# Changing a minibinder one side chain at a time

The target is a PIN domain-containing protein from unclassified Bacteroidota.

Target sequence, possibly a single domain of the protein: MKLLLDTQAFIWFSENDKSLSQKIKNEIEDTDNLIMVSIASLWEMTIKMGLGKLKLSCDIEKMIEKLYQNGFELLTILPDHLIKLSTLNLFHRNPFDRIIISQGLYENIRIISSDPIFDEYGVRRVWY

Starting binder: ETLEEMMEDTFNKVVETEKAIAAAKEFIKENGGTEESERFLRILKWQLEGRSRRLAKLQEKAQ

In silico complex, binder last:
């Protein structure tokens, strides 16, 4: 199954953070699942690190290495993702979340996210 | 998506990555390396490692 991590889920997995339950970690590590991370997540992380609002154990290049070495795929932004985004109701203002949601809706991919606002957009959110 | 479909997709990604690595190495050999071209090659090697490991696990599951 294809699973798209939101930015926070990717950070927690990469940092081995206890905020991810073992059940979610097992889903991310399950070979039956192809794990994807949006380029929008890397963009958001880069901005927040540059502003001093996000502190990670390593720099963005190392995070990219971890992404690929974990067997994750990087999901680029296509014009059709932006067309989908243009139709979304404004349930919240995080532009990175809204791009990730648009990708999940367009690609018909479940999203691992702790944020229940994702449910308002009609994505198939995975969190337990 | 069936196990066979996942294996085929992953196999194709491995082959594409191997070809990209070979092309990048040839370009560097002919033109000299730069920080940018060496980083590009390093990223391709990370992708190959992850994709190859996934393929091996899928193949093991199929047997």
């Amino acid at each position: 199954m294809k699973l798209l991590l939101d930015t926070q889920a990717f950070i927690w997995f990469s940092e081995n953070d206890k905020s991810l339950s073992q059940k979610i970690k097992n889903e991310i590590e399950d070979t039956d699942n192809l794990i994807m991370v949006s380029i929008a997540s890397l963009w958001e992380m880069t901005i927040k690190m540059g502003l001093g609002k996000l502190k990670l154990s390593c720099d963005i290049e190392k995070m990219i290495e971890k992404l690929y070495q974990n067997g994750f795929e990087l999901l680029t932004i296509l014009p059709d993702h932006l067309i989908k985004l243009s139709t979304l109701n404004l349930f919240h203002r995080n532009p990175f979340d809204r791009i990730i949601i648009s990708q999940g809706l367009y690609e018909n991919i479940r999203i691992i996210s702790s944020d229940p606002i994702f449910d308002e957009y009609g994505v198939r959110r995975v969190w337990y | 998506e069936t196990l066979e479909e996942m294996m085929e997709d992953t196999f194709n990604k491995v082959v594409e990555t191997e070809k990209a690595i070979a092309a990048a190495k040839e370009f560097i050999k002919e033109n000299g390396g730069t920080e940018e071209s060496e980083r590009f090659l390093r990223i391709l090697k990370w992708q190959l490692e992850g994709r190859s490991r996934r393929l091996a696990k899928l193949q093991e599951k199929a047997q």

Every structure and binding outcome here is predicted by a computational model, and none has been measured in an experiment.

## 1. Gln47Trp

Gln47, on the binder's second helix, rests against the target's Tyr68. What happens if it becomes tryptophan?

Prediction: The mutant scores far below the starting design, which remains the incumbent, our best so far. The model cannot place the mutant reliably on the target, perhaps because the large indole ring has no room beside Tyr68.

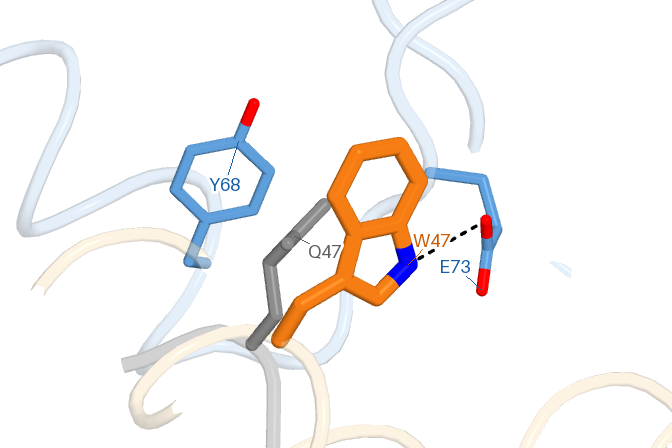
Gln47Trp, with the old side chain in gray, the new one in orange, and the target's Tyr68 and Glu73 in blue. In every panel, a dashed line is a polar contact in that particular model; the discussion ignores those that don't recur across predictions.

## 2. Arg42Glu

On the same helix, Arg42 forms a salt bridge with the target's Glu61. What does reversing its charge do?

Prediction: The change is expected to reduce affinity and is dropped. Glu42 makes no lasting contact, while the binder's Arg39 takes over the bridge to Glu61. Placing one acid near another probably costs more than that recovers.

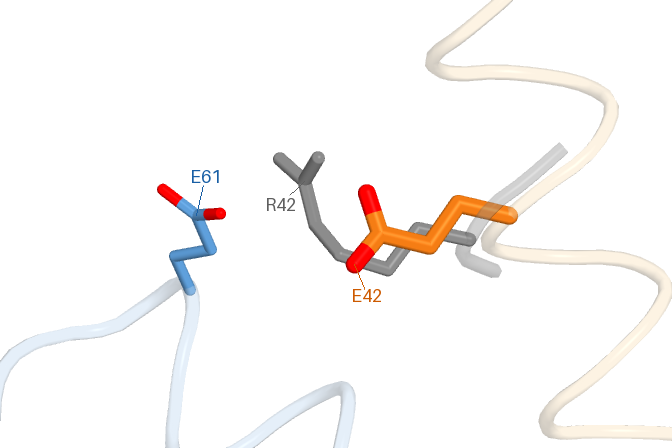
Arg42Glu, shown with the target's Glu61.

## 3. Arg51Ala

Further along the second helix, Arg51 pairs its charge with the target's Glu73. How does the binder fare with alanine here?

Prediction: It scores far below the incumbent, and no trustworthy complex emerges. A methyl group has neither the reach nor the charge for a salt bridge, which suggests that this pairing helps anchor the binder. Arg51 stays.

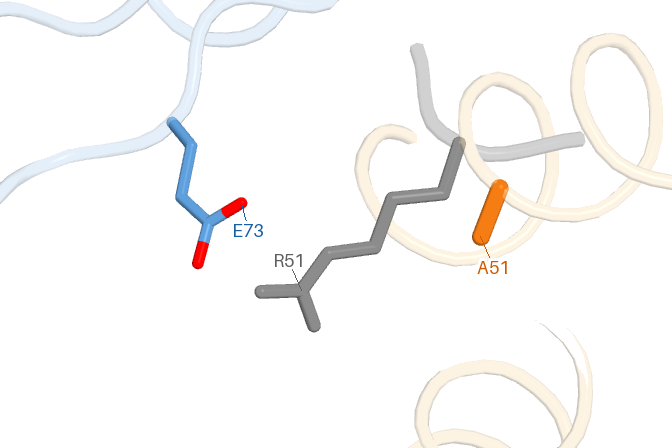
Arg51Ala, shown with the target's Glu73.

## 4. Met6Trp

Met6, on the binder's first helix, lies against the target's Asp32. What follows if tryptophan replaces it?

Prediction: The change is expected to enhance affinity, and this mutant becomes the incumbent. Trp6 spreads across the target's Met1, Lys2 and Leu34 and hydrogen-bonds to the backbone of Asp32. Indole likely suits the patch because it combines a broad nonpolar face with an NH donor.

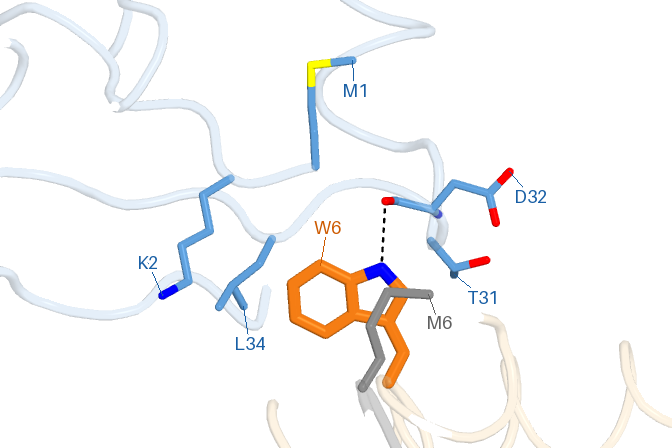
Met6Trp among the target's Met1, Lys2, Thr31, Asp32 and Leu34.

## 5. Ile43Leu

Ile43, on the second helix, sits against the target's Tyr68. Does it matter if we use its isomer, leucine?

Prediction: The mutant scores below the incumbent, so isoleucine remains. Leu43 still meets Tyr68, and the contacts alone do not explain the loss. Moving the branch point may alter the fit against the ring.

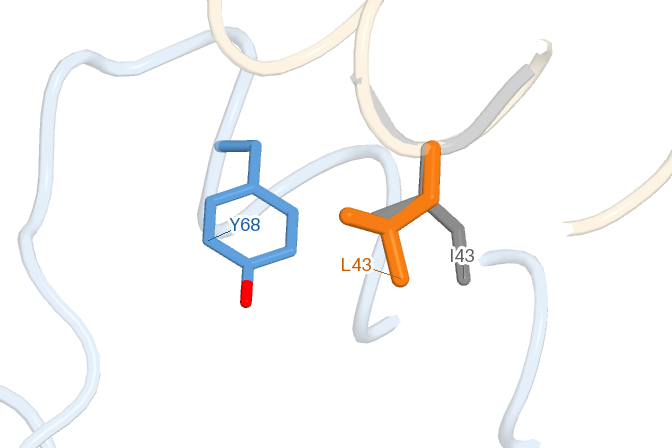
Ile43Leu beside the target's Tyr68.

## 6. Lys61Arg

Near the binder's C-terminus, Lys61 makes a salt bridge with the target's Asp32. How does arginine, also positive, compare?

Prediction: Arginine is expected to reduce affinity, and lysine stays. Arg61 finds no stable partner on the target. Charge alone seems insufficient, with the length and shape of the side chain probably mattering too.

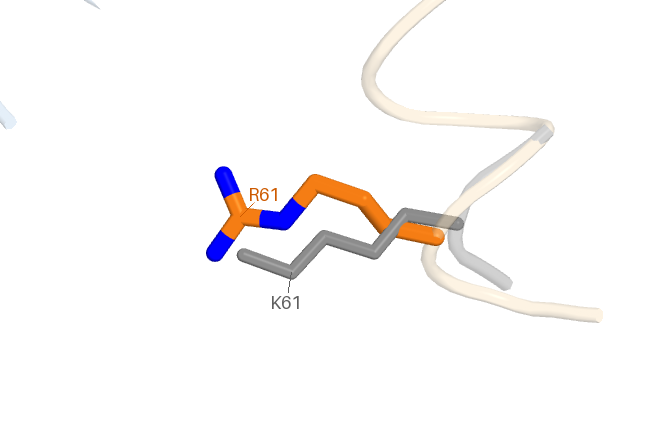
Lys61Arg, with the old binder laid onto the new pose and no target residue near enough to draw.

## 7. Arg53Leu

Arg53, on the second helix, donates a hydrogen bond to the backbone of the target's Gln69. What does leucine do in its place?

Prediction: The mutant scores about level with the incumbent, which is kept. Leu53 has no consistent contact with the target, so the hydrogen bond apparently brings little net benefit.

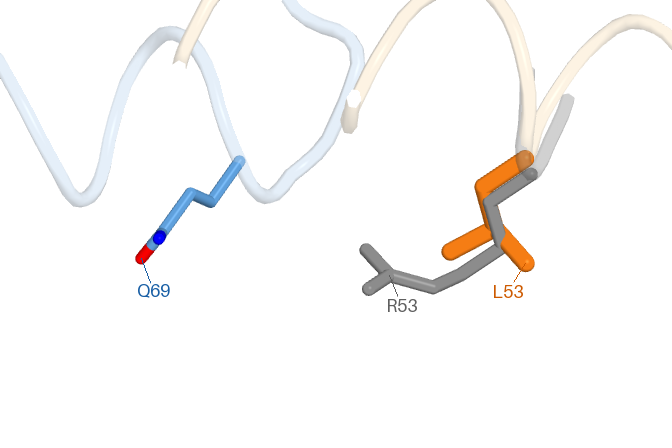
Arg53Leu, shown with the target's Gln69.

## 8. Arg42His

Return to the binder's Arg42 and its salt bridge with the target's Glu61. What if it becomes histidine?

Prediction: This change is expected to reduce affinity sharply and is discarded. His42 does not engage the target, and other contacts lapse, including that between the binder's Leu58 and the target's Thr31. Histidine is shorter and mostly neutral; together with the glutamate result, this points to a need for a long, positive side chain.

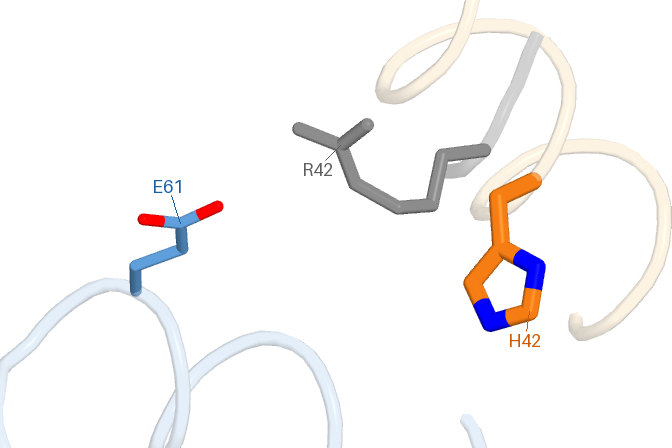
Arg42His, shown with the target's Glu61.

## 9. Glu49Ser

Glu49, midway along the second helix, hydrogen-bonds to the target's Gln69. Where does a serine mutant land?

Prediction: It scores below the incumbent, and glutamate is retained. Ser49 holds no persistent contact. Although its hydroxyl can form hydrogen bonds, it probably sits too close to the helix to reach Gln69.

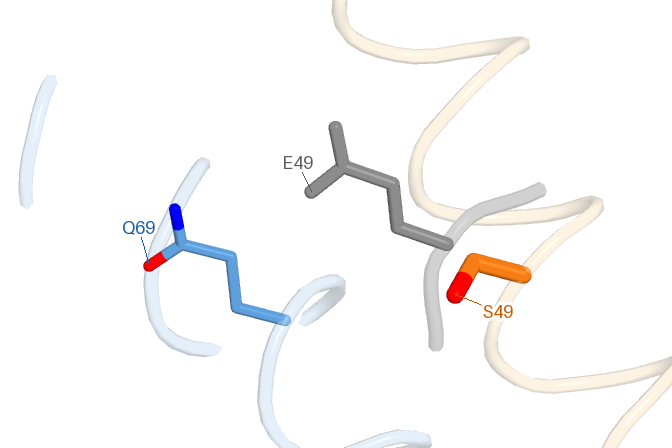
Glu49Ser, shown with the target's Gln69.

## 10. Leu58Ser

Late in the second helix, Leu58 leans on the target's Thr31. What comes of offering that threonine a serine instead?

Prediction: The mutant scores far below the incumbent, so Leu58 stays. Ser58 hydrogen-bonds to both the side chain and backbone of Thr31, but the binder's Arg54 loses its own bond to that backbone. The new bonds, which compete with water, probably cannot repay the lost nonpolar packing.

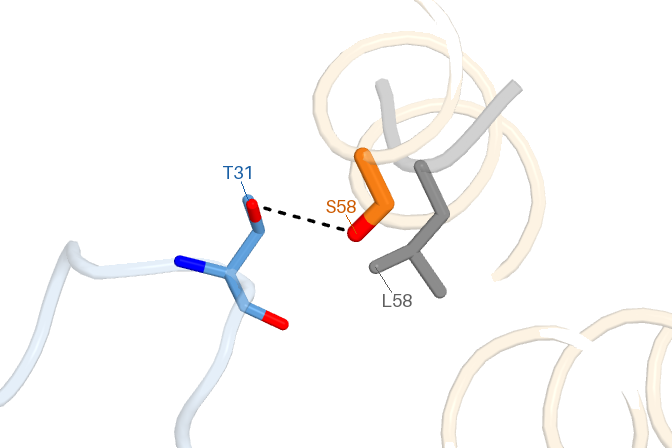
Leu58Ser beside the target's Thr31.

## 11. Gln47Val

Consider again the binder's Gln47, set against the target's Tyr68. How does a small, nonpolar valine perform?

Prediction: Valine is expected to reduce affinity greatly and is rejected. It still touches Tyr68, but contacts shift elsewhere: the binder's Arg42 trades the target's Glu61 for Glu65. Since tryptophan also fares badly, the site may prefer glutamine's slender shape and polar tip.

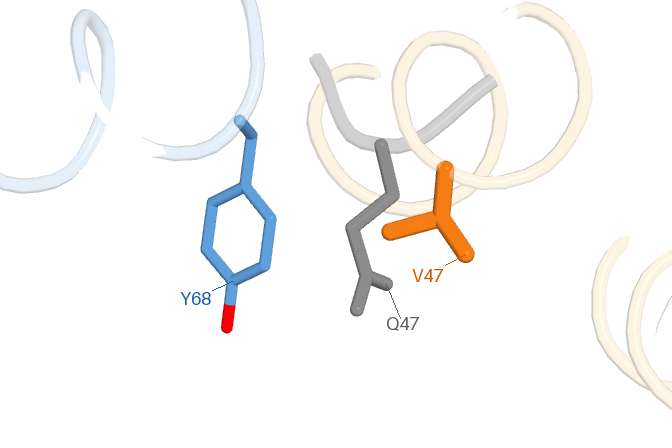
Gln47Val beside the target's Tyr68.

## 12. Arg54Asn

From the second helix, Arg54 hydrogen-bonds to the target's loop backbone at Thr31 and Asn33 and lies against its Leu34. What is the effect of asparagine here?

Prediction: The mutant scores far below the incumbent and is set aside. Asn54 bonds to the backbone of the target's Gly71 instead, and the binder's Leu58 parts from Thr31. Arginine's reach and multiple donors likely secure this loop.

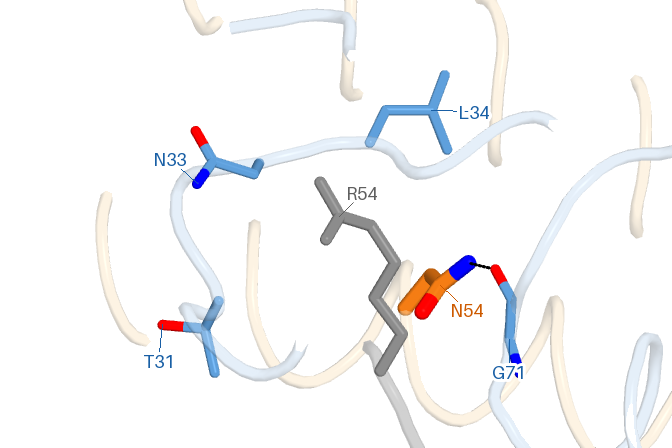
Arg54Asn with the target's Thr31, Asn33, Leu34 and Gly71.

## 13. Trp6Arg

The binder's Trp6 covers the target's Met1, Lys2 and Leu34 and bonds to the backbone of its Asp32. With that acid nearby, how does arginine compare?

Prediction: The change is expected to reduce affinity, so Trp6 remains. Arg6 forms a salt bridge with Asp32 but gives up the wider packing. Like methionine, it engages only Asp32, suggesting that broad coverage is what this position rewards.

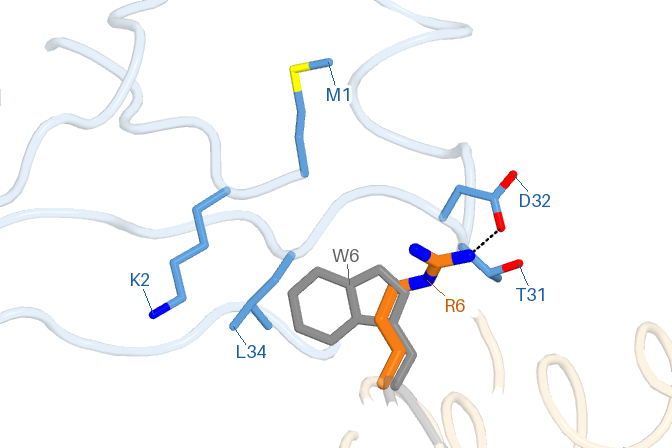
Trp6Arg among the target's Met1, Lys2, Thr31, Asp32 and Leu34.

## 14. Arg39Gln

Early in the second helix, Arg39 only grazes the target's Glu61. What happens when it becomes neutral glutamine?

Prediction: Scoring far below the incumbent, the mutant cannot be positioned with confidence, and Arg39 stays. So slight a contact does not explain so large a loss. Longer-range attraction to the target's acidic helix is one possibility.

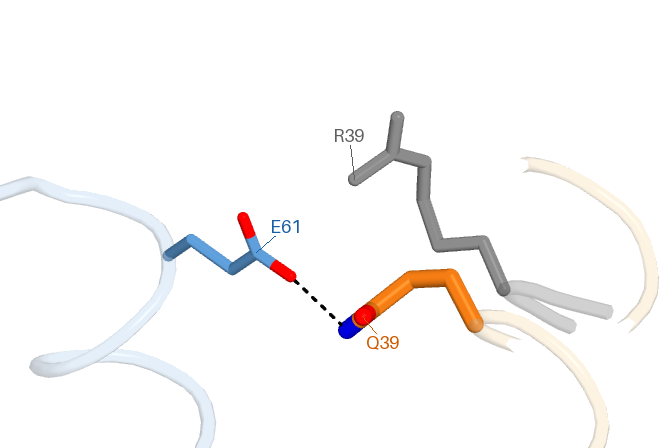
Arg39Gln, shown with the target's Glu61.

## 15. Trp46Ala

Trp46, on the binder's second helix, lies across the target's Glu61, Ile64, Glu65 and Gln69. What does trimming it to alanine do?

Prediction: The mutant scores above the incumbent and replaces it. Ala46 still touches Glu65 and Gln69. The binder's Arg39 now settles against Glu61 and its Arg42 gains a salt bridge to Glu65, although its Glu49 loses the bond to Gln69. Removing the bulky ring may give the arginines better access to these acids.

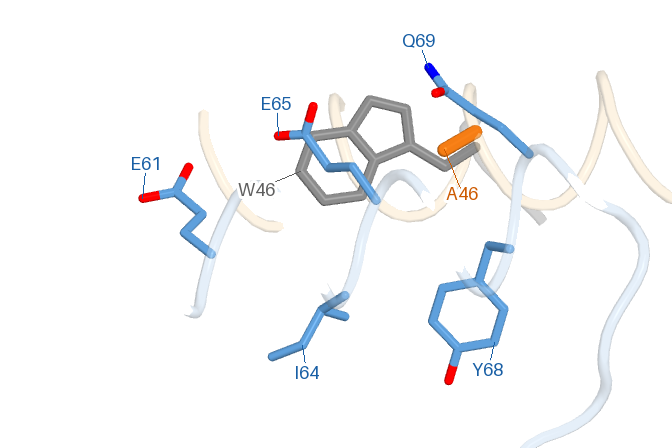
Trp46Ala with the target's Glu61, Ile64, Glu65, Tyr68 and Gln69.

## 16. Lys61His

The binder's Lys61 still pairs with the target's Asp32. What should we expect from histidine?

Prediction: Histidine is expected to reduce affinity substantially and is not adopted. It touches and hydrogen-bonds to Asp32, but the salt bridge is gone, and the binder's Lys13 and Leu58 lose contacts. Taken with arginine, this suggests that lysine's charge and geometry both count.

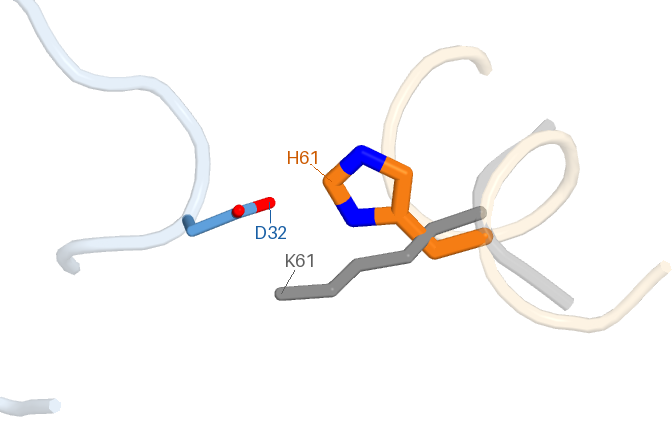
Lys61His beside the target's Asp32, with the old binder laid onto the new pose.

## 17. Phe27Asp

Phe27, on the binder's first helix, has no regular contact with the target. Does changing it to aspartate make a difference?

Prediction: The mutant scores about the same, and the incumbent stands. Asp27 also stays clear of the target, which probably explains the indifference. This does not establish whether the binder would fold equally well.

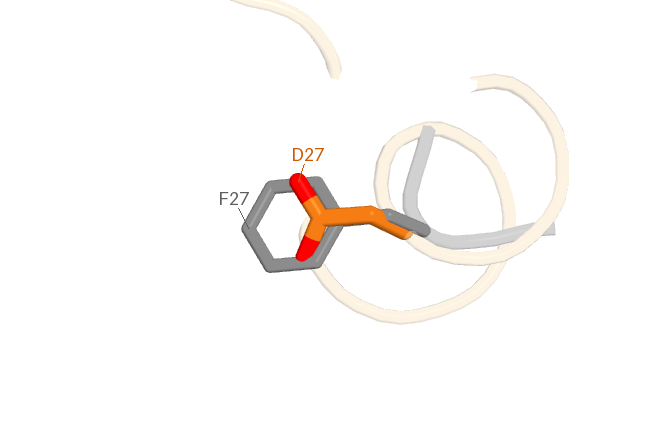
Phe27Asp, with no target residue close enough to draw.

## 18. Arg53Asn

The binder's Arg53 still reaches the backbone of the target's Gln69 with a hydrogen bond. How does the shorter, neutral asparagine fare?

Prediction: Asparagine is expected to enhance affinity, giving a new incumbent. Asn53 makes no sustained contact, so the contacts leave the gain unexplained. Leucine loses the same bond without benefit, though in a binder that still has Trp46. A small polar residue may simply suit the present surroundings.

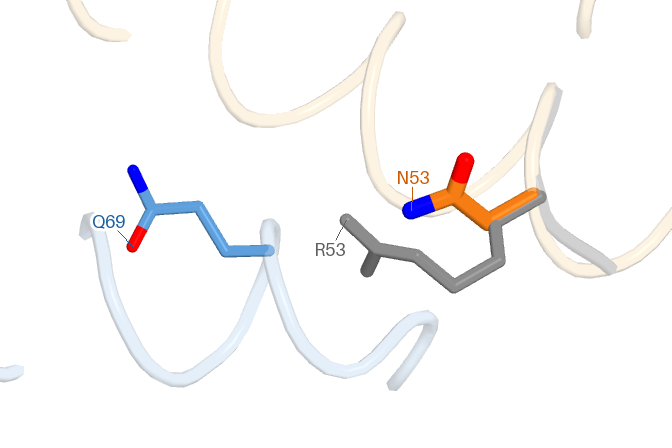
Arg53Asn, shown with the target's Gln69.

## 19. Lys13Asn

Lys13, on the binder's first helix, rests against the target's Glu73. What does asparagine do here?

Prediction: The mutant scores below the incumbent, and lysine is kept. Asn13 only brushes Glu73; the binder's Trp6 also loses its backbone hydrogen bond, and its Leu58 leaves the target's Thr31. Lysine's length and charge may help seat the binder.

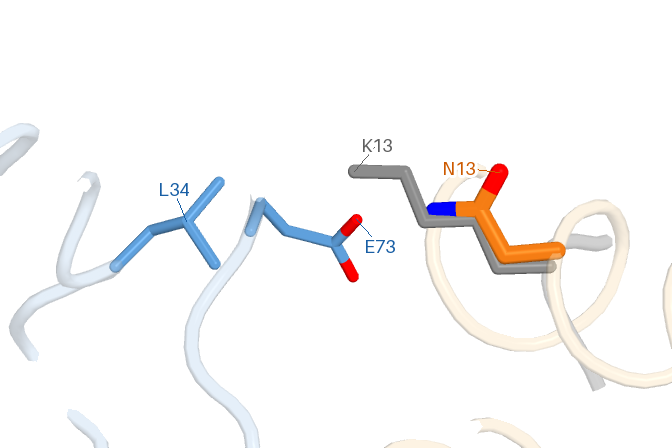
Lys13Asn with the target's Leu34 and Glu73.

## What this target wants from a binder

The best design overall carries Met6Trp, Trp46Ala and Arg53Asn. It scores far above the starting design, and its interface is predicted with confidence.

Final binder: ETLEEWMEDTFNKVVETEKAIAAAKEFIKENGGTEESERFLRILKAQLEGRSNRLAKLQEKAQ

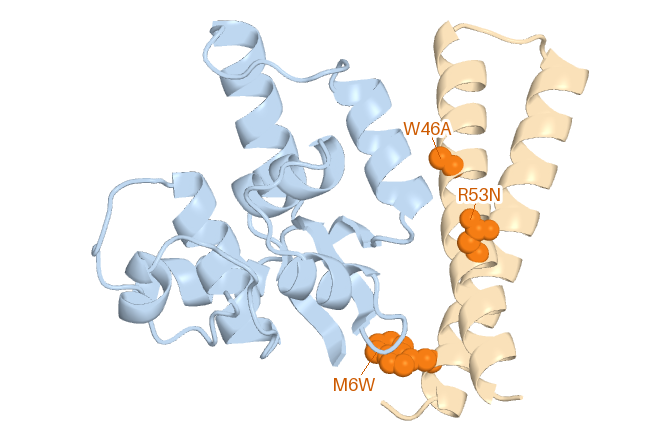
The whole final complex, with the target in pale blue, the binder in pale orange and the side chains that differ from the start as orange spheres.

The predictions favor long, positive binder side chains opposite the target's acids: Arg39 and Arg42 toward the helix bearing Glu61 and Glu65, Arg51 and Lys13 toward Glu73, and Lys61 toward Asp30 and Asp32. Around the target's Thr31 to Leu34, they favor a broad aromatic at binder position 6, arginine at 54 to hold the backbone, and nonpolar leucine at 58. Against the target's Tyr68, the binder's Ile43 and Gln47 outscore the alternatives tried. Smaller residues suit binder positions 46 and 53, namely alanine and asparagine.

The predictions argue against bulk at binder position 46, against shortening or neutralizing the positive anchors, and against trading packing at 6 or 58 for a new polar bond. Even conservative changes at 43 and 61 are expected to reduce affinity, so this target appears to want matching shape as well as matching charge.